The target is a DUF2285 domain-containing protein from Mesorhizobium.

Target sequence (its residues appear without a prefix): MPNKASAVSTHVPWSGHLTAYDREHQPIFLMLLQAWFEEAGVEEMAEILGIDPWEEPVRARDAVRSHLDRLVWQLLTTGLFKD

Starting antibody Fv (heavy chain H: and light chain L:, each numbered sequentially): VH: QVQLQESGPGLVAPSQSLSITCTVSGFRFKSHSFNWVRQPPGKGLEWLGMIDSNGSTRYNSALKSRLSISKDNSKSQVFLKMNSLHTDDTARYYCARDKDYSLLYWGQGTTVTVSS VL: DIVLTQSPASLSASVGETVTITCRASGNVYEQLAWYQQKQGKSPQLLVYYGSNLADGVPSRFSGSGSGTQYSLKINSLQPDDFGSYYCQHSVKGPTFGGGTKLEIK

Modelled complex:
């Protein structure tokens, strides 16, 4: 479920620094990280992003890819999810 | 170490109902989608239906009126019920876990024979 | 509903040969097409997803290709272990299988 932050984008805004999008959607990125560790597929990840993977399969794939790419950047370059 | 195992009645009379249970281990059950597929002897694979992580179901349109899929997250089990059985429903019944629009992990299947 | 038609329904080939199996869809499946191998008496095993991505552990002599409504599975240098049945499957509005192709090794 999205919080009061802006709606989920199909294509994550990209920057070499943390963005407002990253901060506003932190709970979604955490849910995607958990889904990734549990070996969930595009379908489950799209549902986390609020996209119906069966009705909008191209959008689902694009959005999941975009968010996973950003999540990997967050993990490798920041301490955003560091315990 | 992902494992799916089907358990069913073996032999069922025509006009009765079929109930099959898929027991799942090796991953967090409620985060995934599961499918039922059957294969009559000597024939191809036929998708029956699915249940997603949220509990929503989709069914093969030709069989929808006779099918019901449900799950119990606390037991890591998926259930298939099929009503009004015919001898043509004789098949091996599989459960499979969906990933990336594909059926990645399959159970061994359980054979159901519909006969008088 | 989108129907998948596999060709050929059966074929025989010798070890070392290259074979191609095709799958034609009655409508666009957006590369959401998978291929499965089923050896006699065994459960199906995923070979290819998204039209061309090999599943983990699948030998590189298998390859998938295609887009839109036309897809192919190619098996290079057939091995004795490759005989069995092959199925394509799309997932538009849920999984649907093709009729299968039986591959017999001479």
């Amino acid at each position: 479920m999205p919080n009061k932050a802006s709606a989920v984008s199909t294509h994550v805004p990209w920057s070499g620094h943390l963005t407002a999008y990253d901060r506003e959607h932190q709970p979604i990125f955490l849910m995607l990280l958990q889904a990734w560790f549990e070996e969930a597929g595009v379908e489950e990840m799209a549902e986390i992003l609020g996209i119906d993977p069966w009705e909008e399969p191209v959008r689902a794939r694009d959005a999941v890819r975009s968010h996973l790419d950003r999540l990997v950047w967050q993990l490798l370059t920041t301490g955003l999810f560091k315990d | 170490q992902v494992q799916l195992q089907e358990s069913g009645p073996g032999l069922v009379a025509p006009s009765q109902s079929l109930s099959i249970t898929c027991t799942v281990s090796g991953f967090r059950f409620k985060s995934h989608s599961f499918n039922w597929v059957r294969q009559p002897p000597g024939k191809g694979l036929e998708w029956l239906g699915m249940i997603d992580s949220n509990g929503s179901t989709r069914y093969n349109s030709a069989l929808k009126s006779r099918l019901s899929i449900s799950k119990d997250n606390s037991k890591s089990q998926v259930f298939l019920k099929m009503n009004s059985l015919h001898t043509d429903d004789t098949a091996r019944y599989y459960c499979a876990r969906d990933k990336d629009y594909s059926l990645l992990y399959w159970g061994q299947g359980t054979t159901v024979t519909v006969s008088s | 509903d989108i129907v998948l038609t596999q060709s050929p329904a059966s074929l025989s080939a010798s070890v070392g040969e290259t074979v191609t199996i095709t799958c034609r869809a009655s409508g666009n499946v957006y590369e959401q097409l998978a291929w499965y191998q089923q050896k006699q008496g065994k459960s199906p095993q995923l070979l290819v997803y998204y039209g061309s991505n090999l599943a983990d552990g699948v030998p590189s002599r298998f390859s998938g290709s295609g887009s839109g409504t036309q897809y192919s599975l190619k098996i290079n240098s057939l091995q004795p272990d490759d005989f069995g049945s092959y199925y394509c499957q799309h997932s538009v509005k849920g999984p649907t299988f093709g009729g299968g192709t039986k591959l017999e090794i001479k």

All structures and binding changes here were predicted by computer, and none was confirmed by measurement.

The first mutant carried H:R58->Q in CDR-H2, and according to the structural model it decreased binding. The arginine had lain against the target's W54 and formed a salt bridge with E55. Glutamine, shorter and uncharged, lost the bridge and only grazed the tryptophan, which probably explained the drop. The starting design remained the current lead.

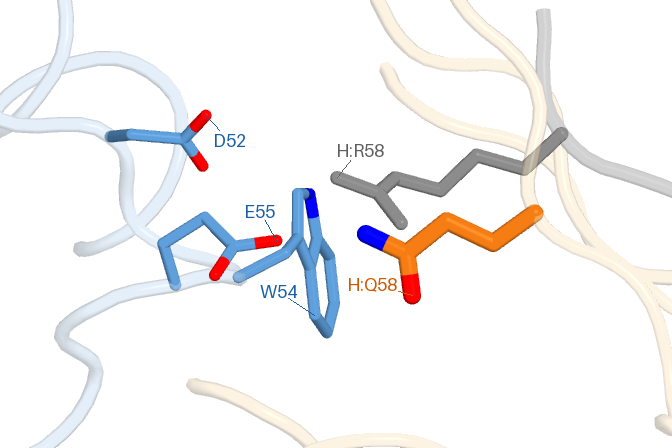
H:R58->Q beside target D52, W54 and E55, with the old side chain gray, the new one orange and target residues blue. Throughout, dashed lines are the polar contacts of just the one model drawn; only those that persist from model to model count as bonds in the text.

Next came H:D52->I, H:R58->M, H:Y101->N and H:S102->G together. The predicted consequence was greatly weakened binding, and the antibody could no longer be placed reliably. H:Y101, in CDR-H3, had nestled among V42, E43, P53, W54, P57 and R61, with hydrogen bonds to E43 and the P53 backbone. A small, polar asparagine would struggle to cover that surface, though any of the mutations could have contributed.

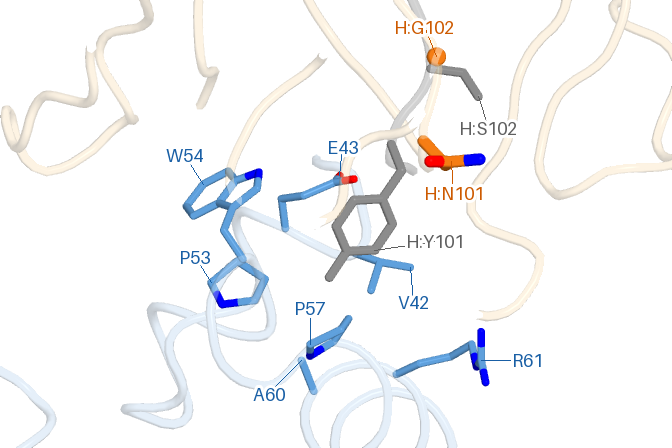
H:Y101->N and H:S102->G near target V42, E43, P53, W54 and P57.

The H:Y101->L plus L:Y50->I mutant was dropped as a predicted weaker binder. Leucine kept the backbone hydrogen bond to E43 and still met V42, P53 and W54, but it fell short of P57 and R61 and had no hydroxyl to offer P53. In CDR-L2, isoleucine rested against R61 as the tyrosine had. That made position H:101 the likelier culprit, although the pair was not separated.

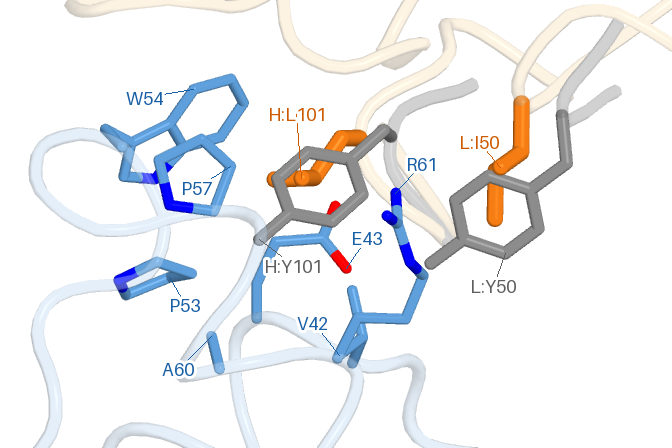
H:Y101->L and L:Y50->I near target P53, W54, P57 and R61.

A mutant combining H:D52->T, H:R58->T, H:D98->E and H:Y101->R looked, in the model, like a far worse binder than the current lead. No dependable complex emerged. Glutamate at H:98 retained a negative charge that had sat near E43 and E44, while threonine at H:58 could not form a salt bridge. Arginine might seem a natural choice for an acidic target, but at H:101 it replaced a ring in largely nonpolar surroundings, one plausible source of trouble.

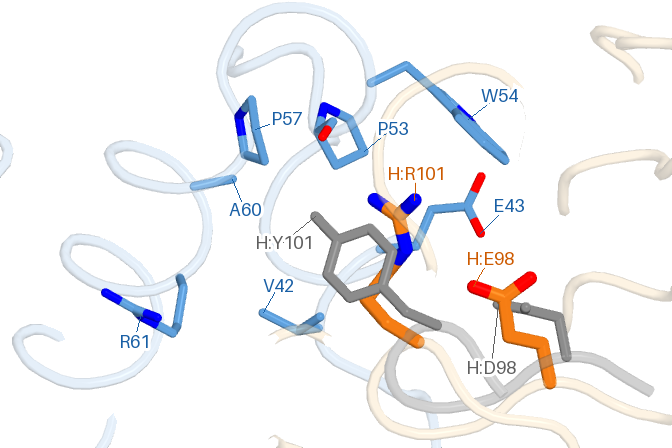
H:Y101->R and H:D98->E near target V42, E43, P53 and W54.

For the binder carrying H:D100->M, predicted association was strongly disfavored, and its position on the target became uncertain. This CDR-H3 aspartate had sat close to the like-charged E43, so removing it might have seemed helpful. However, it had also hydrogen-bonded to the V42 backbone and, through its own backbone, to E43. A short polar side chain apparently anchored the loop in a way methionine could not.

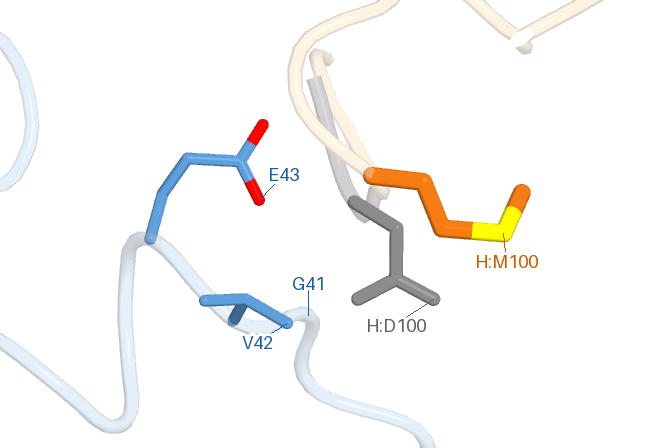
H:D100->M beside target G41, V42 and E43.

According to the model, H:K30->T in CDR-H1 increased binding, and this mutant became the current lead. Neither lysine nor threonine made lasting contact with the target. Elsewhere, H:H32 left A40, and the hydrogen bonds from H:S53 to E47 and from H:R97 to the E39 backbone disappeared. The contacts did not explain the gain.

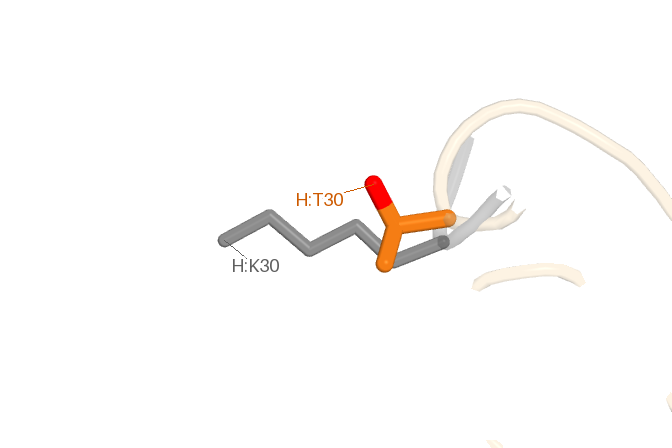
H:K30->T, with no target residue near enough to draw.

H:R58->Q was then tried on this new background, with weakened binding as the computed consequence. Here the arginine had formed salt bridges with the target's D52 and E55. Glutamine stayed against W54 but gave up both, suggesting that positive charge mattered along this acidic loop.

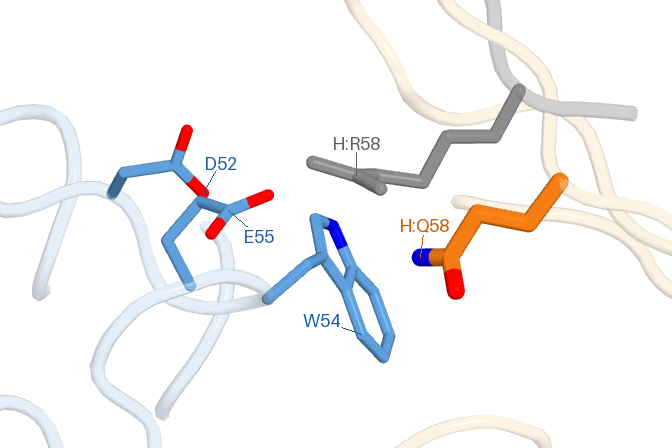
H:R58->Q beside target D52, W54 and E55.

The L:E31->M mutant, in CDR-L1, was discarded as a far poorer binder by prediction, with no trustworthy bound arrangement. The glutamate had only brushed R61. Attraction between their opposite charges may have helped, but so slight a contact did not account for so large a loss.

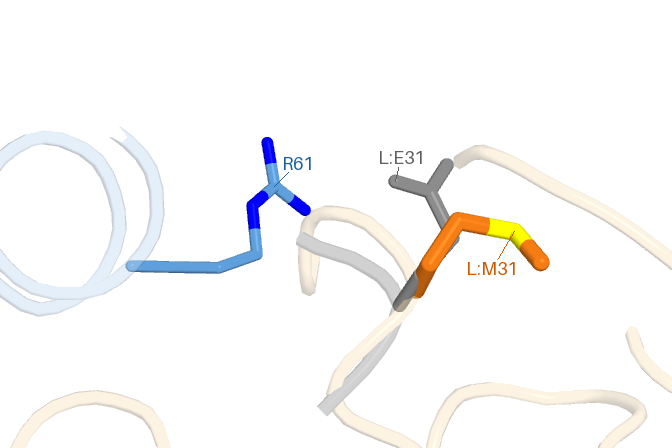
L:E31->M beside target R61.

One position along, the L:Q32->N mutant looked neither better nor worse than the current lead in the model. Glutamine had leaned on P57, and asparagine, the same amide on a shorter stem, scarcely reached it. That contact appeared to contribute little, and the glutamine stayed.

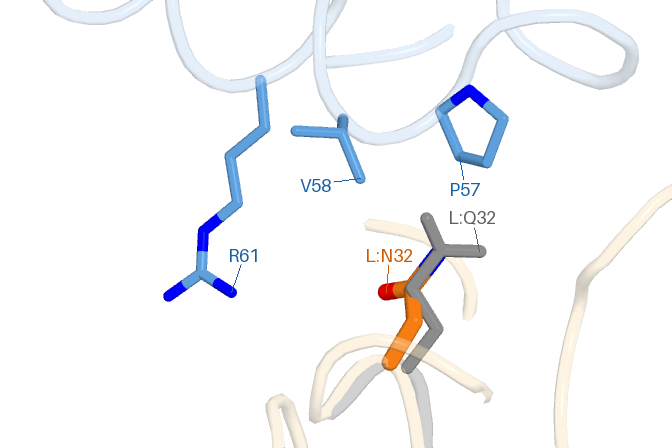
L:Q32->N near target P57, V58 and R61.

With H:R58->Y, H:R97->K, H:D100->Y and H:Y101->R combined, association was predicted to be heavily disfavored, and the model found no convincing fit. H:R97 had been only marginally in touch with E39. The other mutations removed the salt bridges at H:58 and both side chains that fastened CDR-H3 around V42 and E43. The result agreed with earlier losses at those positions without singling one out.

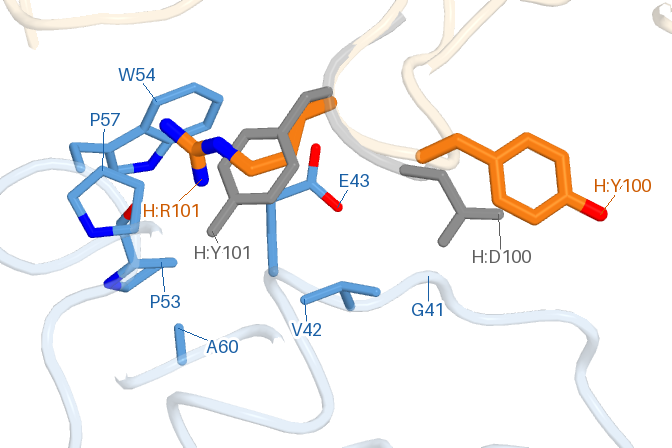
H:Y101->R and H:D100->Y, overlaid on the current lead's pose, near target G41, V42, E43, P53 and W54.

According to the model, L:G94->A in CDR-L3 left binding essentially unaffected. Both residues merely skimmed W54, though the neighboring L:P95 now settled against it. There seemed to be room for a methyl group but no reward for one, so glycine was kept.

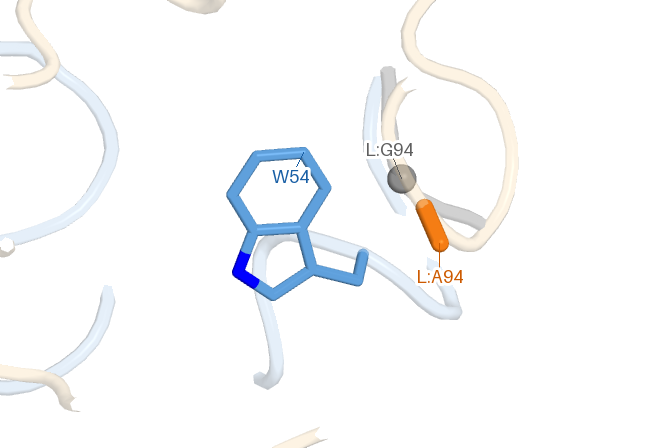
L:G94->A beside target W54.

Back in CDR-H1, the expected consequence of H:S31->Q was weaker binding. Serine had sat snugly against E38 and hydrogen-bonded to it, whereas glutamine only flanked E38 and E44. H:S53 regained its bond to E47, but H:K99 came away from G41. Although both side chains can donate a hydrogen bond, the longer one was probably a poor match for the distance.

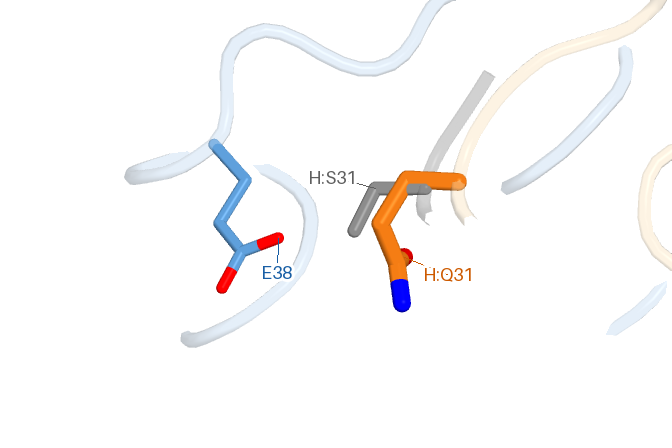
H:S31->Q beside target E38.

The H:H32->N plus L:G94->V mutant was set aside, with binding computed to be worse. Histidine had hydrogen-bonded to the E38 backbone and rested against E39. Asparagine did neither, and the adjacent H:S31 also lost its bond to E38. Valine, meanwhile, made no consistent contact. New interactions from H:S53, H:D98 and H:K99 did not compensate. A loosened hold on E38 was a reasonable explanation, though valine may have shared the blame.

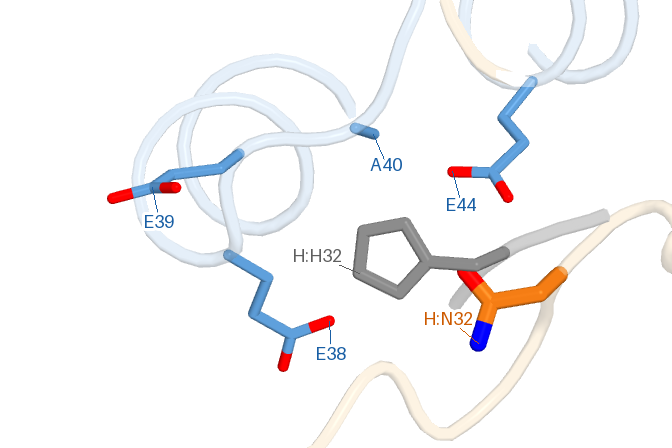
H:H32->N near target E38, E39, A40 and E44.

The L:Q32->F plus L:G94->L mutant looked much worse than the current lead in the prediction, which gave no reliable binding geometry. These positions, beside P57 and W54 respectively, had tolerated asparagine and alanine. Bulky hydrophobic replacements may have crowded the interface or distorted a loop, but neither was tested alone.

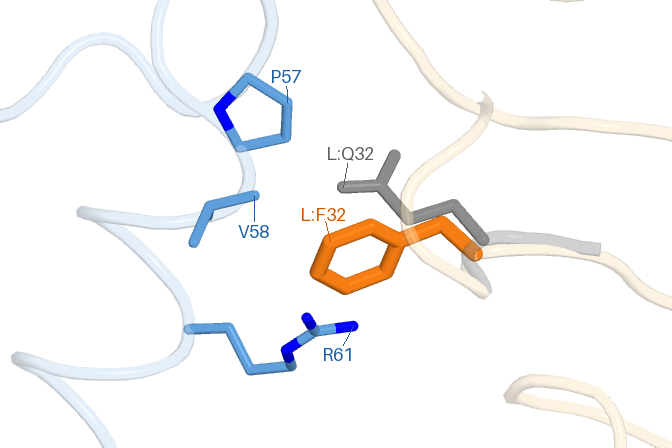
L:Q32->F, overlaid on the current lead's pose, near target P57, V58 and R61.

For the binder carrying H:R28->N and H:Y101->L, modelled association was strongly disfavored. In CDR-H1, arginine had lain along E38 and formed a salt bridge with it, while asparagine hardly reached it. Leucine again lost P57 and the hydrogen bond to P53. H:S31 and H:S33 also lost their bonds to E38 and E44, and fresh contacts from H:H32, H:D98 and L:P95 did not make up the difference. Shrinking side chains in two separate patches probably loosened both.

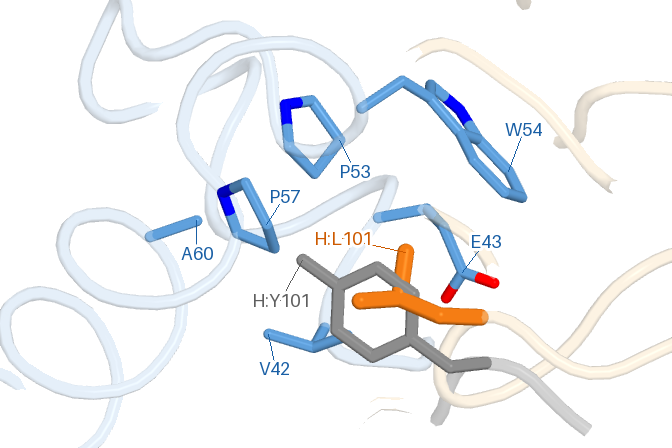
H:Y101->L near target V42, E43, P53, W54 and P57.

According to the structural model, H:R28->Y with H:D52->L increased binding, and both were carried into the current lead. Tyrosine gave up the salt bridge but spread across F37 as well as E38, suggesting that broad contact could stand in for charge. In CDR-H2, leucine removed a negative charge beside E47 while making little contact itself. H:R97 also recovered its hydrogen bond to the E39 backbone. Either mutation could have driven the gain, and relief of repulsion was no guarantee, since isoleucine and threonine at H:52 had appeared in much weaker combinations.

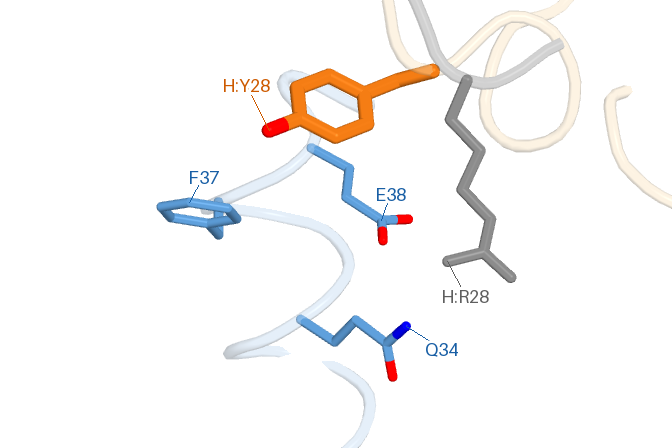
H:R28->Y near target Q34, F37 and E38.

The next mutant changed CDR-H2 with H:N54->S, H:S56->R, H:T57->E and H:R58->Q. The predicted consequence was strengthened binding, and it became the current lead. Serine preserved the asparagine's hydrogen bond to E47, and glutamate at H:57 only grazed W54. Position H:56, previously without a stable contact, now formed salt bridges with the target's E47 and D52 and lay against W54. H:L52 also closed in on E43 and W54, although backbone hydrogen bonds from H:S33 to E44 and L:K93 to W54 were lost.

Glutamine at H:58 kept its W54 contact but surrendered the bridge to D52. That mutation had been predicted to hurt when made alone, and the likely difference was that H:R56 now supplied the positive charge. No mutant isolated this effect.

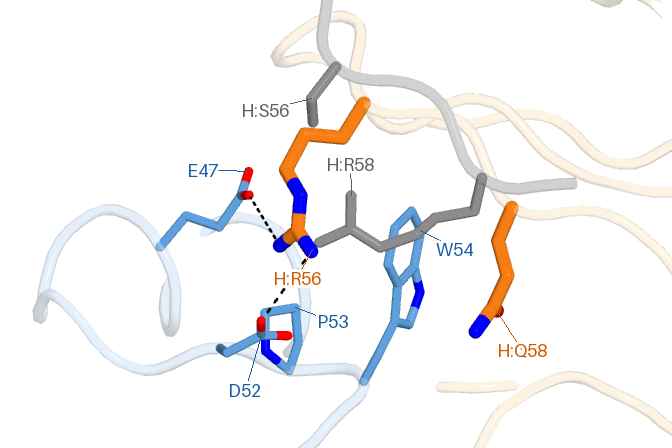
H:S56->R and H:R58->Q near target E47, D52, P53 and W54.

The L:Y30->K mutant, in CDR-L1, offered no predicted gain or loss. Lysine rested against V58 as tyrosine had, presumably using the hydrocarbon part of its side chain. An aromatic ring seemed unnecessary here, but the tyrosine was retained.

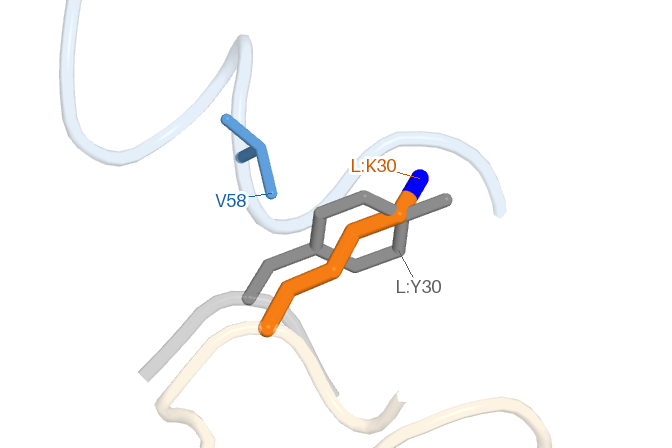
L:Y30->K beside target V58.

The best design overall carried H:R28->Y, H:K30->T, H:D52->L, H:N54->S, H:S56->R, H:T57->E and H:R58->Q, with the light chain unchanged. It was predicted to bind far better than the start, with a confidently modelled interface.

Final sequence: VH: QVQLQESGPGLVAPSQSLSITCTVSGFYFTSHSFNWVRQPPGKGLEWLGMILSSGREQYNSALKSRLSISKDNSKSQVFLKMNSLHTDDTARYYCARDKDYSLLYWGQGTTVTVSS VL: DIVLTQSPASLSASVGETVTITCRASGNVYEQLAWYQQKQGKSPQLLVYYGSNLADGVPSRFSGSGSGTQYSLKINSLQPDDFGSYYCQHSVKGPTFGGGTKLEIK

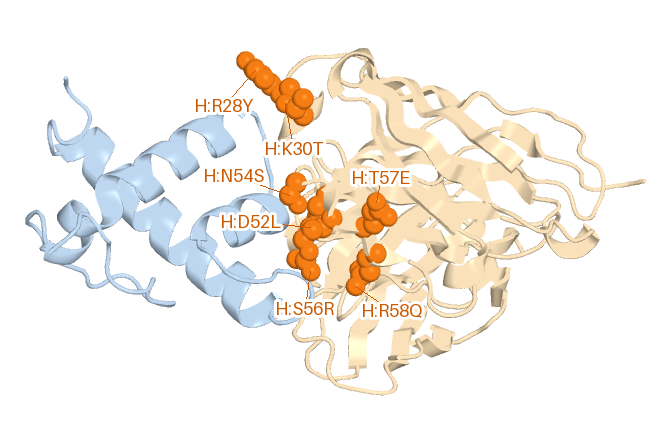
The final complex, with the target pale blue, the binder pale orange and side chains that differ from the start as orange spheres.

For this target, the predictions favor keeping the CDR-H3 core. That means a short hydrogen-bonding aspartate at H:100, despite the nearby E43, and a tyrosine at H:101 that covers V42, E43, P53 and P57 while bonding to the P53 backbone. Every mutant that replaced either fared worse.

Around the target's E47, D52 and W54, they favor an arginine that can reach the carboxylates while lying against the tryptophan. The best arrangement put it at H:56, with a hydrophobic leucine at H:52, a small hydrogen-bonding residue at H:54 and glutamine at H:58. At F37 and E38, they favor a large side chain at H:28, tyrosine in the best design, supported by serine at H:31 and histidine at H:32. Threonine at H:30 is preferred to lysine for reasons the contacts leave open.

The light chain appears to tolerate some changes at its edge, but the predictions argue against methionine in place of L:E31 and against adding bulk at L:32 and L:94 together. They also discourage removing the arginine from CDR-H2 without supplying another. Acidic as this surface is, the modelled outcomes favor judging each charge by its neighbors and its hydrogen bonds before replacing it.